Antibody variants against a CUB domain of human cubilin

The target is a CUB domain of human cubilin: CGGIQIGDSGVITSPNYPNAYDSLTHCSSLLEAPQGHTITLTFSDFDIEPHTTCAWDSVTVRNGGSPESPIIGQYCGNSNPRTIQSGSNQLVVTFNSDHSLQGGGFYATWNTQ

The starting antibody Fv is: VH: QVQLQESGPGLVKPSETLSLTCTVSGFSVSEYNHHWVRQAPGKGLEWLGVIWGDGDTLYNTPFTSRLTISVDTSKNQFSLKLSSVTAADTAVYYCARIKGFRLDHWGQGTLVTVSS VL: EIVLTQSPDFQSVTPKEKVTITCRASQSIIPNLHWYQQKPDQSPKLLIKHASFLESGIPSRFSGSGSGTDFTLTINSLEAEDAATYYCQQNRGDLSTFGQGTKLEIK

Here is the predicted structure of the unmutated complex.
């Protein structure tokens, strides 16, 4: 988790994956496909502390390359999000955890369309 | 304890609808994604489809016209209906929940035979 | 549709040997590939997720590798209890497929 990935495919995970993520963690990953392409992001493992509004632990996906880019969705719990399709050649994936419960984390892959 | 259990008729006539239920315990059916997989006698595993906790579904391409997967949160169950069955649909049917590095939760499987 | 082709379909093996099973995808799946073991009359059991991560409780003699289109499952020093059928599974998107299976029998 964290950093910039430029190309046509890649992998992002929660910190410490496949072990449980740490409390009080914040990291963002920028995914950048070639211009004119979009990104498909698929979660194949997802175990984030559940909350009705994802206020404790969350994965936030934004369409674009900045923390102000429009949110596609914010996710937590044990049900994998459906595959996410970007509207641009960039996605930002931000993981946050609070100070209490930790889950097994997430494993996601991305590729271009 | 986390458990999944398939139930339904073991014998279905050709052209009719195969109908199975997976009863889950130890968790709420709405909290996880659920899968159906089948295995014809002596053959390999065939993935049929997935249902999300909110009821959204996705089916393997050969089954899109015949398969329905649904969830009943009040009974803590999800189900499969396969229409217009033939002998080729004879198989052991498994329900499954897959969750991260601590999950490999499959039902024990139930044999459904399609025969006149 | 992504087709997974396993090799071999069947192998007769001797205890203590190193055994390698391959899974080839018809298009790139990154490491979105998982390995399952199925013993006779049992449900499948997850061995390895994401090509190389060993599932909890699985003996360390099992390992996996690969990315893109070519993946392998290796059993270092086969034991008699490893006689089973092994399947690869992919989930590049939300759709999934299995390979046709590789059956291992003890000589």
């Amino acid at each position: 988790c964290g950093g910039i990935q430029i190309g046509d495919s890649g992998v992002i995970t929660s910190p410490n994956y496949p072990n449980a993520y740490d409390s009080l963690t914040h990291c963002s990953s920028l995914l950048e496909a070639p211009q004119g392409h979009t990104i498909t992001l698929t979660f194949s493992d997802f175990d984030i502390e559940p909350h009705t509004t994802c206020a404790w632990d969350s994965v936030t996906v934004r369409n674009g390359g900045s923390p102000e880019s429009p949110i596609i969705g914010q996710y937590c719990g044990n049900s994998n999000p459906r595959t996410i399709q970007s509207g641009s050649n960039q996605l930002v994936v931000t993981f946050n955890s609070d100070h209490s419960l930790q889950g097994g984390g997430f494993y996601a892959t991305w590729n271009t369309q | 304890q986390v458990q999944l259990q398939e139930s339904g008729p073991g014998l279905v006539k050709p052209s009719e609808t195969l109908s199975l239920t997976c009863t889950v315990s130890g968790f709420s059916v709405s909290e996880y994604n659920h899968h159906w997989v089948r295995q014809a006698p002596g053959k390999g595993l065939e993935w049929l489809g997935v249902i999300w906790g909110d009821g959204d579904t996705l089916y393997n391409t050969p089954f899109t016209s015949r398969l329905t997967i649904s969830v009943d949160t009040s009974k803590n169950q999800f189900s499969l209906k396969l229409s217009s069955v033939t002998a080729a649909d004879t198989a052991v049917y498994y329900c499954a929940r897959i969750k991260g590095f601590r999950l490999d939760h499959w039902g024990q499987g139930t044999l459904v035979t399609v025969s006149s | 549709e992504i087709v997974l082709t396993q090799s071999p379909d069947f192998q007769s093996v001797t205890p203590k040997e190193k055994v390698t099973i391959t899974c080839r995808a018809s298009q790139s799946i990154i490491p979105n590939l998982h390995w399952y073991q199925q013993k006779p009359d049992q449900s499948p059991k997850l061995l390895i997720k994401h090509a190389s991560f060993l599932e909890s409780g699985i003996p360390s003699r099992f390992s996996g590798s690969g990315s893109g289109t070519d993946f392998t499952l290796t059993i270092n020093s086969l034991e008699a209890e490893d006689a089973a059928t092994y399947y690869c599974q992919q989930n590049r998107g939300d759709l999934s497929t299995f390979g046709q299976g590789t059956k291992l029998e003890i000589k």

All structures here are modeled, so every effect on binding is a prediction rather than a measurement.

The first variant is L:D94->Y (H: and L: mark the heavy and light chains, target residues have no prefix, and each chain is numbered sequentially). This CDR-L3 aspartate lies against R82 and T83, forming a salt bridge with the arginine and hydrogen bonds with the threonine. The predicted loss is large. The tyrosine bonds instead to the backbone of N80, P81 and R82, and the antibody shifts on the target. The ring probably cannot fit where the short side chain engages T83.

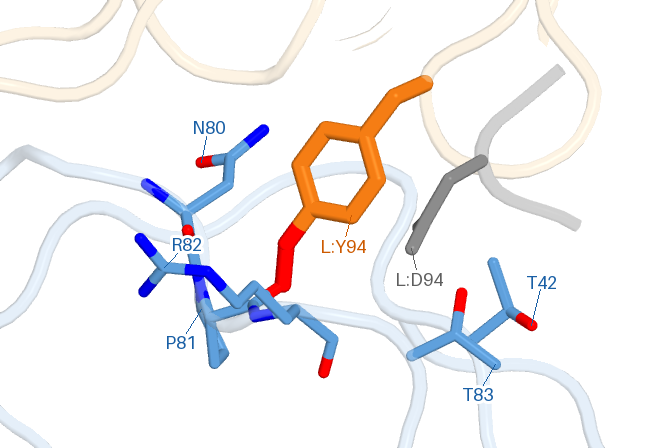
L:D94->Y, with the old side chain in gray, the new one in orange, and target residues including N80, R82 and T83 in blue. Here and below, any dashes link polar atoms that lie close in one sampled model; the text counts only contacts that most of the models share.

H:G100->Y changes a CDR-H3 glycine whose backbone hydrogen-bonds to D45. The predicted effect is negative. The tyrosine only grazes S44 and D45, the backbone bond is gone, and H:N33 loses side-chain contact with S79. The loop may need the small size or flexibility of glycine here.

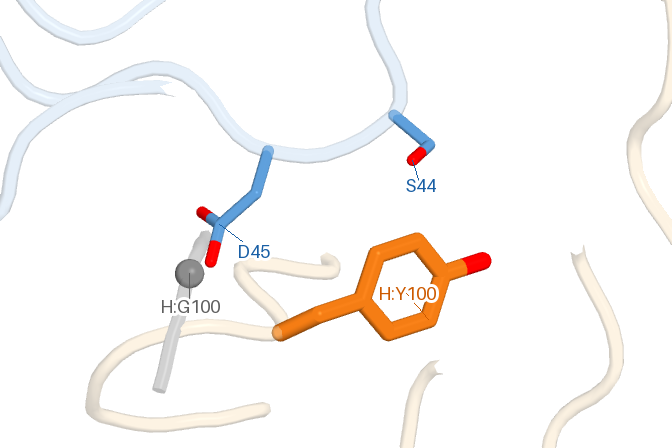
H:G100->Y beside S44 and D45.

In L:K49->I, the edit falls on a framework lysine that forms a salt bridge with D45. This brings a predicted loss. Isoleucine hardly reaches Y17 or D45, and H:K99 loosens its contact with D47 and N78. A short hydrocarbon is presumably a poor partner for this acidic patch.

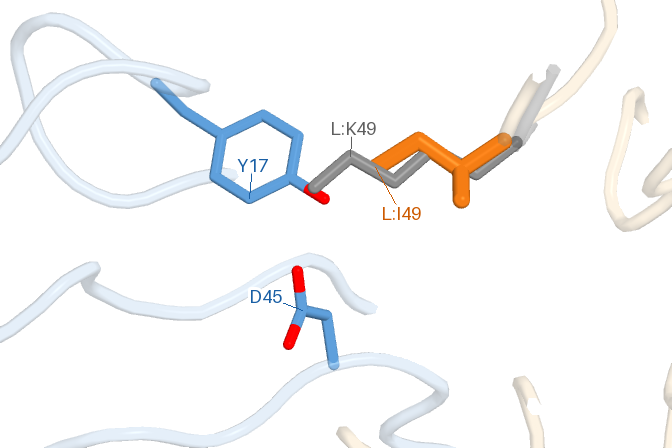
L:K49->I with Y17 and D45.

H:Y32->N replaces a CDR-H1 tyrosine that rests on N78, and the predicted effect is negative. Asparagine makes only glancing contact with N78 and S79, and H:K99 also lets go of N78. Leaving that target residue less covered may account for the cost in this setting.

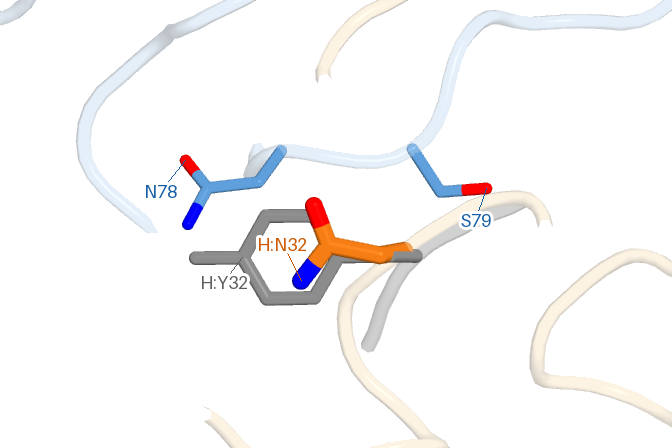
H:Y32->N near N78 and S79.

Next is L:F53->I, in CDR-L2, where phenylalanine sits against Y17, P18 and Y107. Predicted binding is about the same, so the starting design remains the running best. Isoleucine gives up Y17 but keeps P18 and Y107, which suggests that a branched hydrophobic side chain can do much of the ring's job.

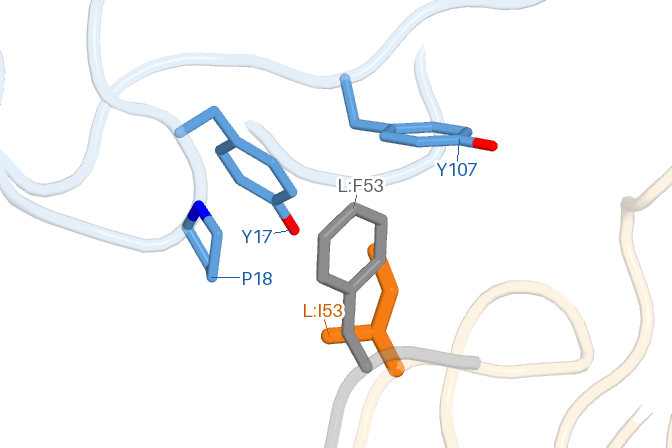
L:F53->I against Y17, P18 and Y107.

L:P31->E/L:R92->L alters CDR-L1 and CDR-L3 together. The proline touches V11, while the arginine hydrogen-bonds to N111 and, through its backbone, to T42. The result is a predicted gain, and both edits enter the running best. Glutamate keeps the V11 contact and adds a hydrogen bond to Y107. Leucine only skims the target, and the backbone bond to T42 passes to L:G93. The bond to Y107 is a plausible contributor, but neither edit is tested alone, so the credit belongs to the pair.

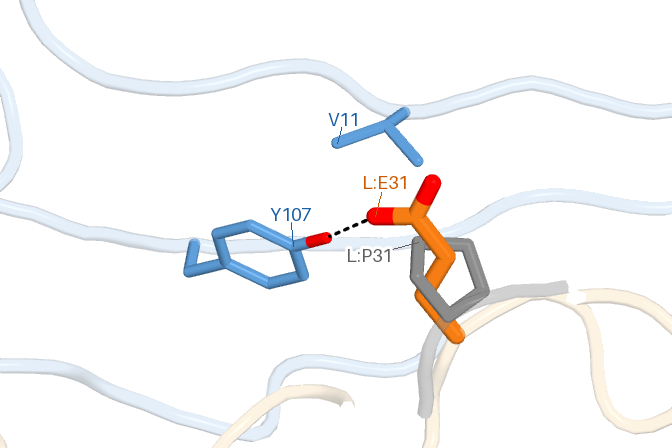
The L:P31->E edit with V11 and Y107.

H:Y32->E returns to the tyrosine lying on N78. The predicted effect is neutral, and the tyrosine stays. Glutamate also leans on N78, while H:K99 picks up contacts with D47 and N78. An aromatic ring therefore seems unnecessary at this position.

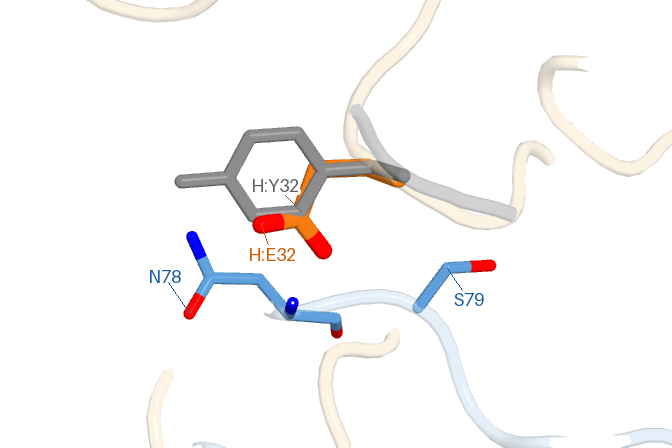
H:Y32->E beside N78 and S79.

H:N33->D/L:F53->I pairs the earlier edit at the Y17, P18 and Y107 patch with one at a CDR-H1 asparagine that hydrogen-bonds to S79 and the N80 backbone. There is essentially no predicted change, and neither edit is kept. Aspartate reproduces the asparagine's contacts, and isoleucine this time holds Y17 and P18 but not Y107. Both may be near-equivalent replacements here, or their effects may cancel.

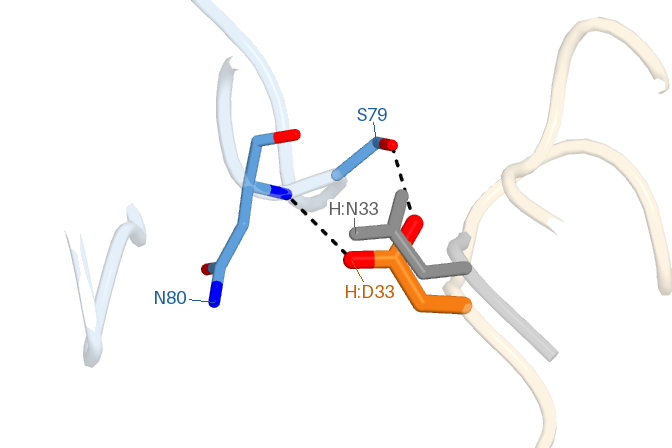
The H:N33->D edit with S79 and N80.

L:G93->Y puts a side chain on a CDR-L3 glycine that meets the target only through its backbone bond to T42. A slight predicted gain makes this the running best. Tyrosine preserves that bond, lies against T40 and N111, and hydrogen-bonds to N111 and Q113. It likely helps by covering strand surface that glycine cannot reach.

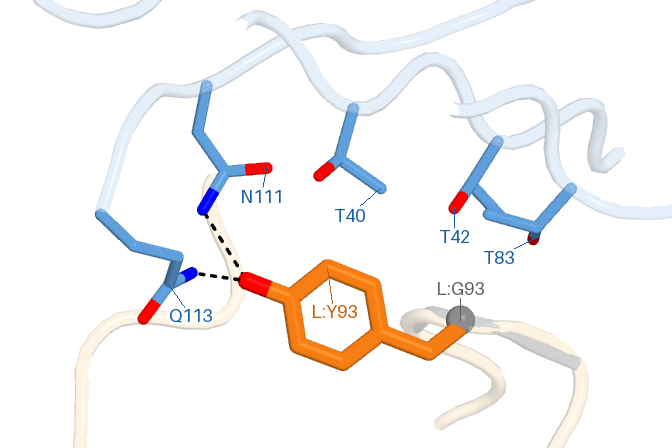
L:G93->Y among T40, T42, N111 and Q113.

Next door, L:L92->T replaces the leucine that just brushes T42 and T109. The predicted effect is negative. Threonine makes no lasting contact with the target, and several heavy-chain contacts rearrange. Since leucine touches so little, direct contacts do not explain the result; an influence on the shape of CDR-L3 is possible.

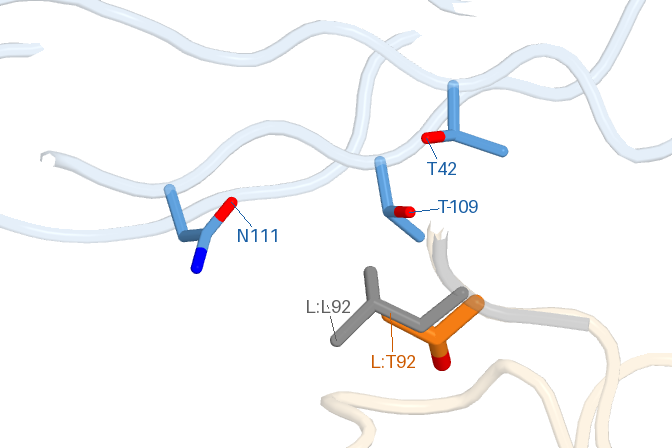
L:L92->T near T42, T109 and N111.

L:D94->N removes the charge from the aspartate, which in the running best touches R82 and hydrogen-bonds to the side chain and backbone of T83. Predicted binding holds about level, and aspartate is retained. Asparagine stays against R82 and keeps the bonds to T83. Set beside the tyrosine variant, this suggests that compact size and hydrogen bonding matter more here than charge.

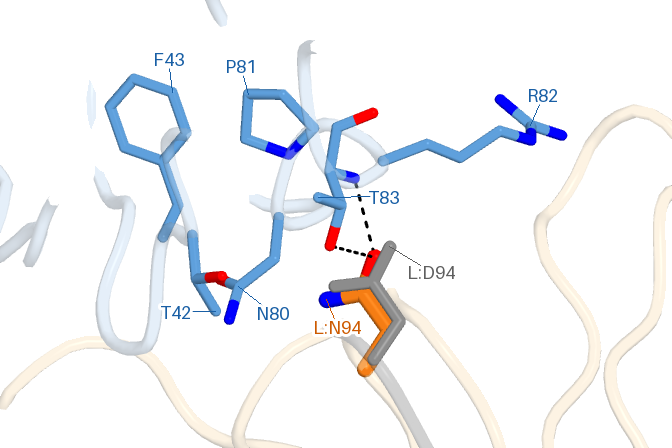
L:D94->N with surrounding target residues, including R82 and T83.

L:Y93->F takes the hydroxyl off the tyrosine that covers T40 and bonds to N111 and Q113. The variant shows neither a predicted gain nor a loss, so tyrosine remains. Phenylalanine forfeits the side-chain hydrogen bonds but still lies on T40 and N111, with its backbone bonded to T42. The ring's packing appears to be the useful part.

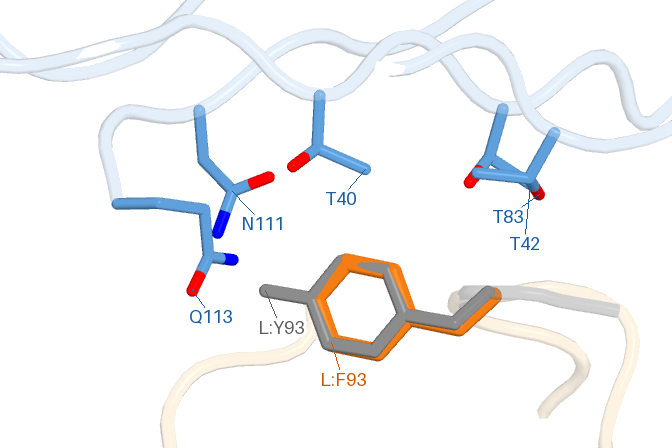
L:Y93->F among T40, T42, N111 and Q113.

H:R102->Y/L:H50->V changes a CDR-H3 arginine, now salt-bridged to D45, and a CDR-L2 histidine that hydrogen-bonds to Y17 and S44 and touches Y107. The predicted effect is slightly negative. Tyrosine still meets D45, through a hydrogen bond, while valine touches Y17 and Y107 without bonding to either. L:N32 picks up a bond to S44. Such partial replacement of polar contacts may be why the cost is small, though it cannot be assigned to either edit.

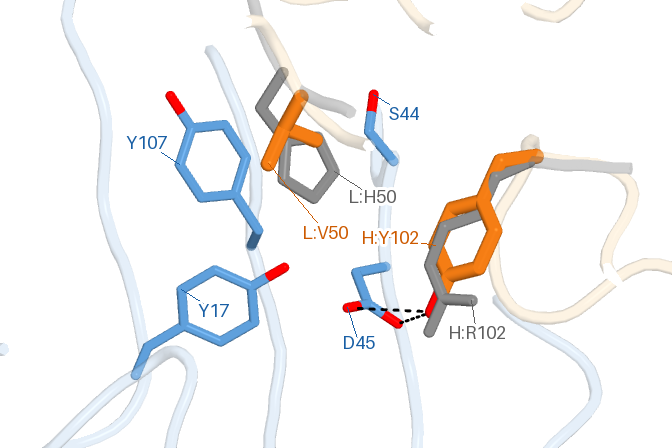
H:R102->Y/L:H50->V with Y17, S44, D45 and Y107.

H:Y32->S/H:F101->Q replaces the tyrosine on N78 and a CDR-H3 phenylalanine that touches N80 and pairs its backbone with that of S44. The predicted effect is about nil, and the running best is unchanged. Serine scarcely meets the target, but H:F27 comes into contact with N78. Glutamine settles against Y17, P18 and G104 and bonds to the P18 backbone. These new contacts may offset the lost ones, so neither edit can be assumed harmless alone.

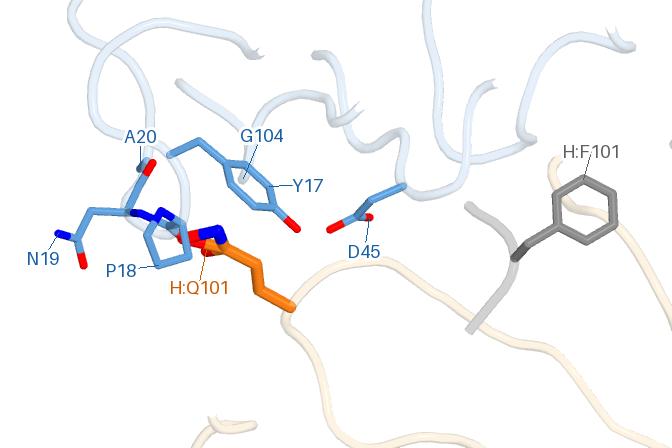
The H:F101->Q edit near Y17, P18 and G104, with the old binder laid onto the new pose.

H:N33->D now comes by itself, at an asparagine that rests on S79 and hydrogen-bonds to S79 and N80. The predicted effect is positive, and the edit joins the running best. Aspartate holds S79 and bonds to the N80 backbone, while H:D54 gains a salt bridge with R82. A carboxylate is a good hydrogen-bond acceptor and may seat this target loop more favorably. The earlier neutral pairing included L:F53->I and lacked L:Y93, and either difference could explain the contrast.

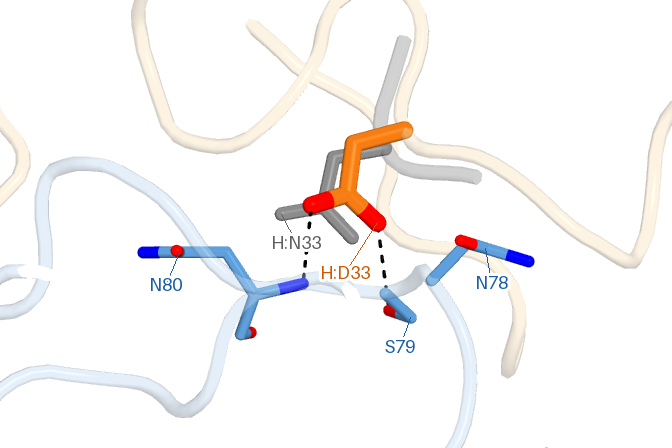
H:N33->D beside N78, S79 and N80.

L:Y93->G restores glycine in place of the tyrosine that lies on T40 and bonds to N111 and Q113. A predicted loss follows. Only the backbone bond to T42 survives at this position, and L:I30 also loses touch with N111. Together with the phenylalanine variant, this supports the idea that a ring is valuable on these strands.

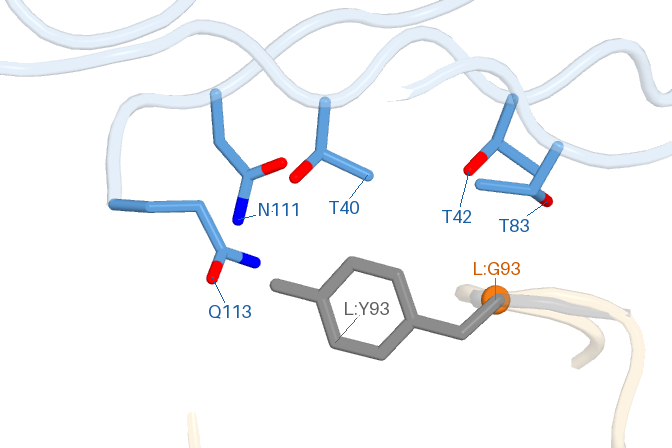
L:Y93->G with T40, T42, N111 and Q113.

L:N91->L changes a CDR-L3 asparagine that makes only faint contact with T42, F43 and S44. The predicted effect is strongly negative. Leucine merely brushes N80, while H:K99 loses its salt bridge with D47 and H:W52 its bond to the N80 backbone. The residue's own target contacts do not explain so large a change. It may instead support the arrangement of the loops where the light and heavy chains meet.

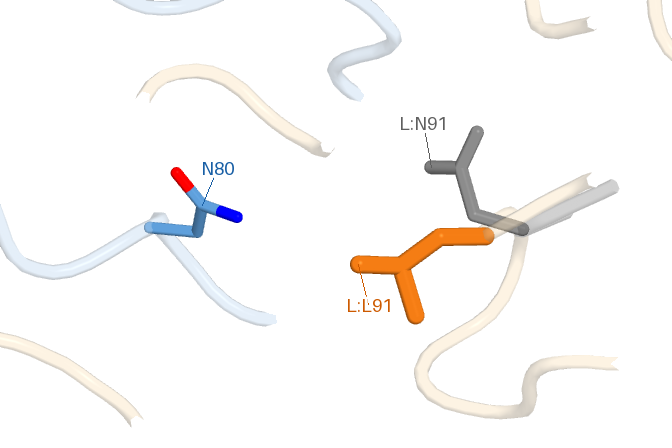
L:N91->L near N80, with the old binder superimposed on the new pose.

The best design overall carries H:N33->D/L:P31->E/L:R92->L/L:G93->Y. It shows a large predicted gain over the start, and its interface is modeled with confidence.

Its sequence is: VH: QVQLQESGPGLVKPSETLSLTCTVSGFSVSEYDHHWVRQAPGKGLEWLGVIWGDGDTLYNTPFTSRLTISVDTSKNQFSLKLSSVTAADTAVYYCARIKGFRLDHWGQGTLVTVSS VL: EIVLTQSPDFQSVTPKEKVTITCRASQSIIENLHWYQQKPDQSPKLLIKHASFLESGIPSRFSGSGSGTDFTLTINSLEAEDAATYYCQQNLYDLSTFGQGTKLEIK

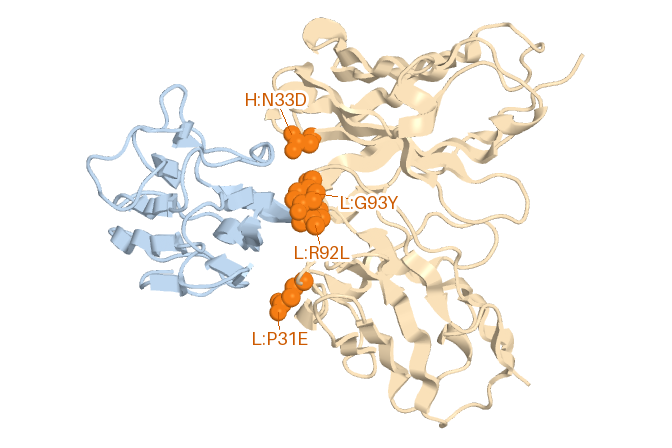
The whole final complex, with the target in pale blue, the binder in pale orange and the side chains that differ from the start as orange spheres.

Along the target loop from N78 to T83, the predictions favor mostly short polar and acidic partners. H:D33 bonds to S79 and N80, and H:D54 and H:D56 pair with R82, which also rests against H:W52. L:94 suits a compact hydrogen-bonding residue for T83, either aspartate or asparagine, and either tyrosine or glutamate at H:32 can cover N78. The acidic D45 and D47 call for the opposite charge, supplied by H:R102 and H:K99, and lysine is preferred to isoleucine at L:49.

Across the strands and the Y17 and P18 patch, the predictions favor an aromatic ring at L:93 over T40 and N111, and a hydrophobic side chain at L:53. Glutamate at L:31 and leucine at L:92 are favored as a pair, while L:N32 and L:H50 provide hydrogen bonds to T109, Y17 and S44. They disfavor tyrosine at L:94 or H:100, asparagine at H:32, threonine at L:92, glycine at L:93 and leucine at L:91, a position that matters greatly to predicted binding although it hardly meets the target.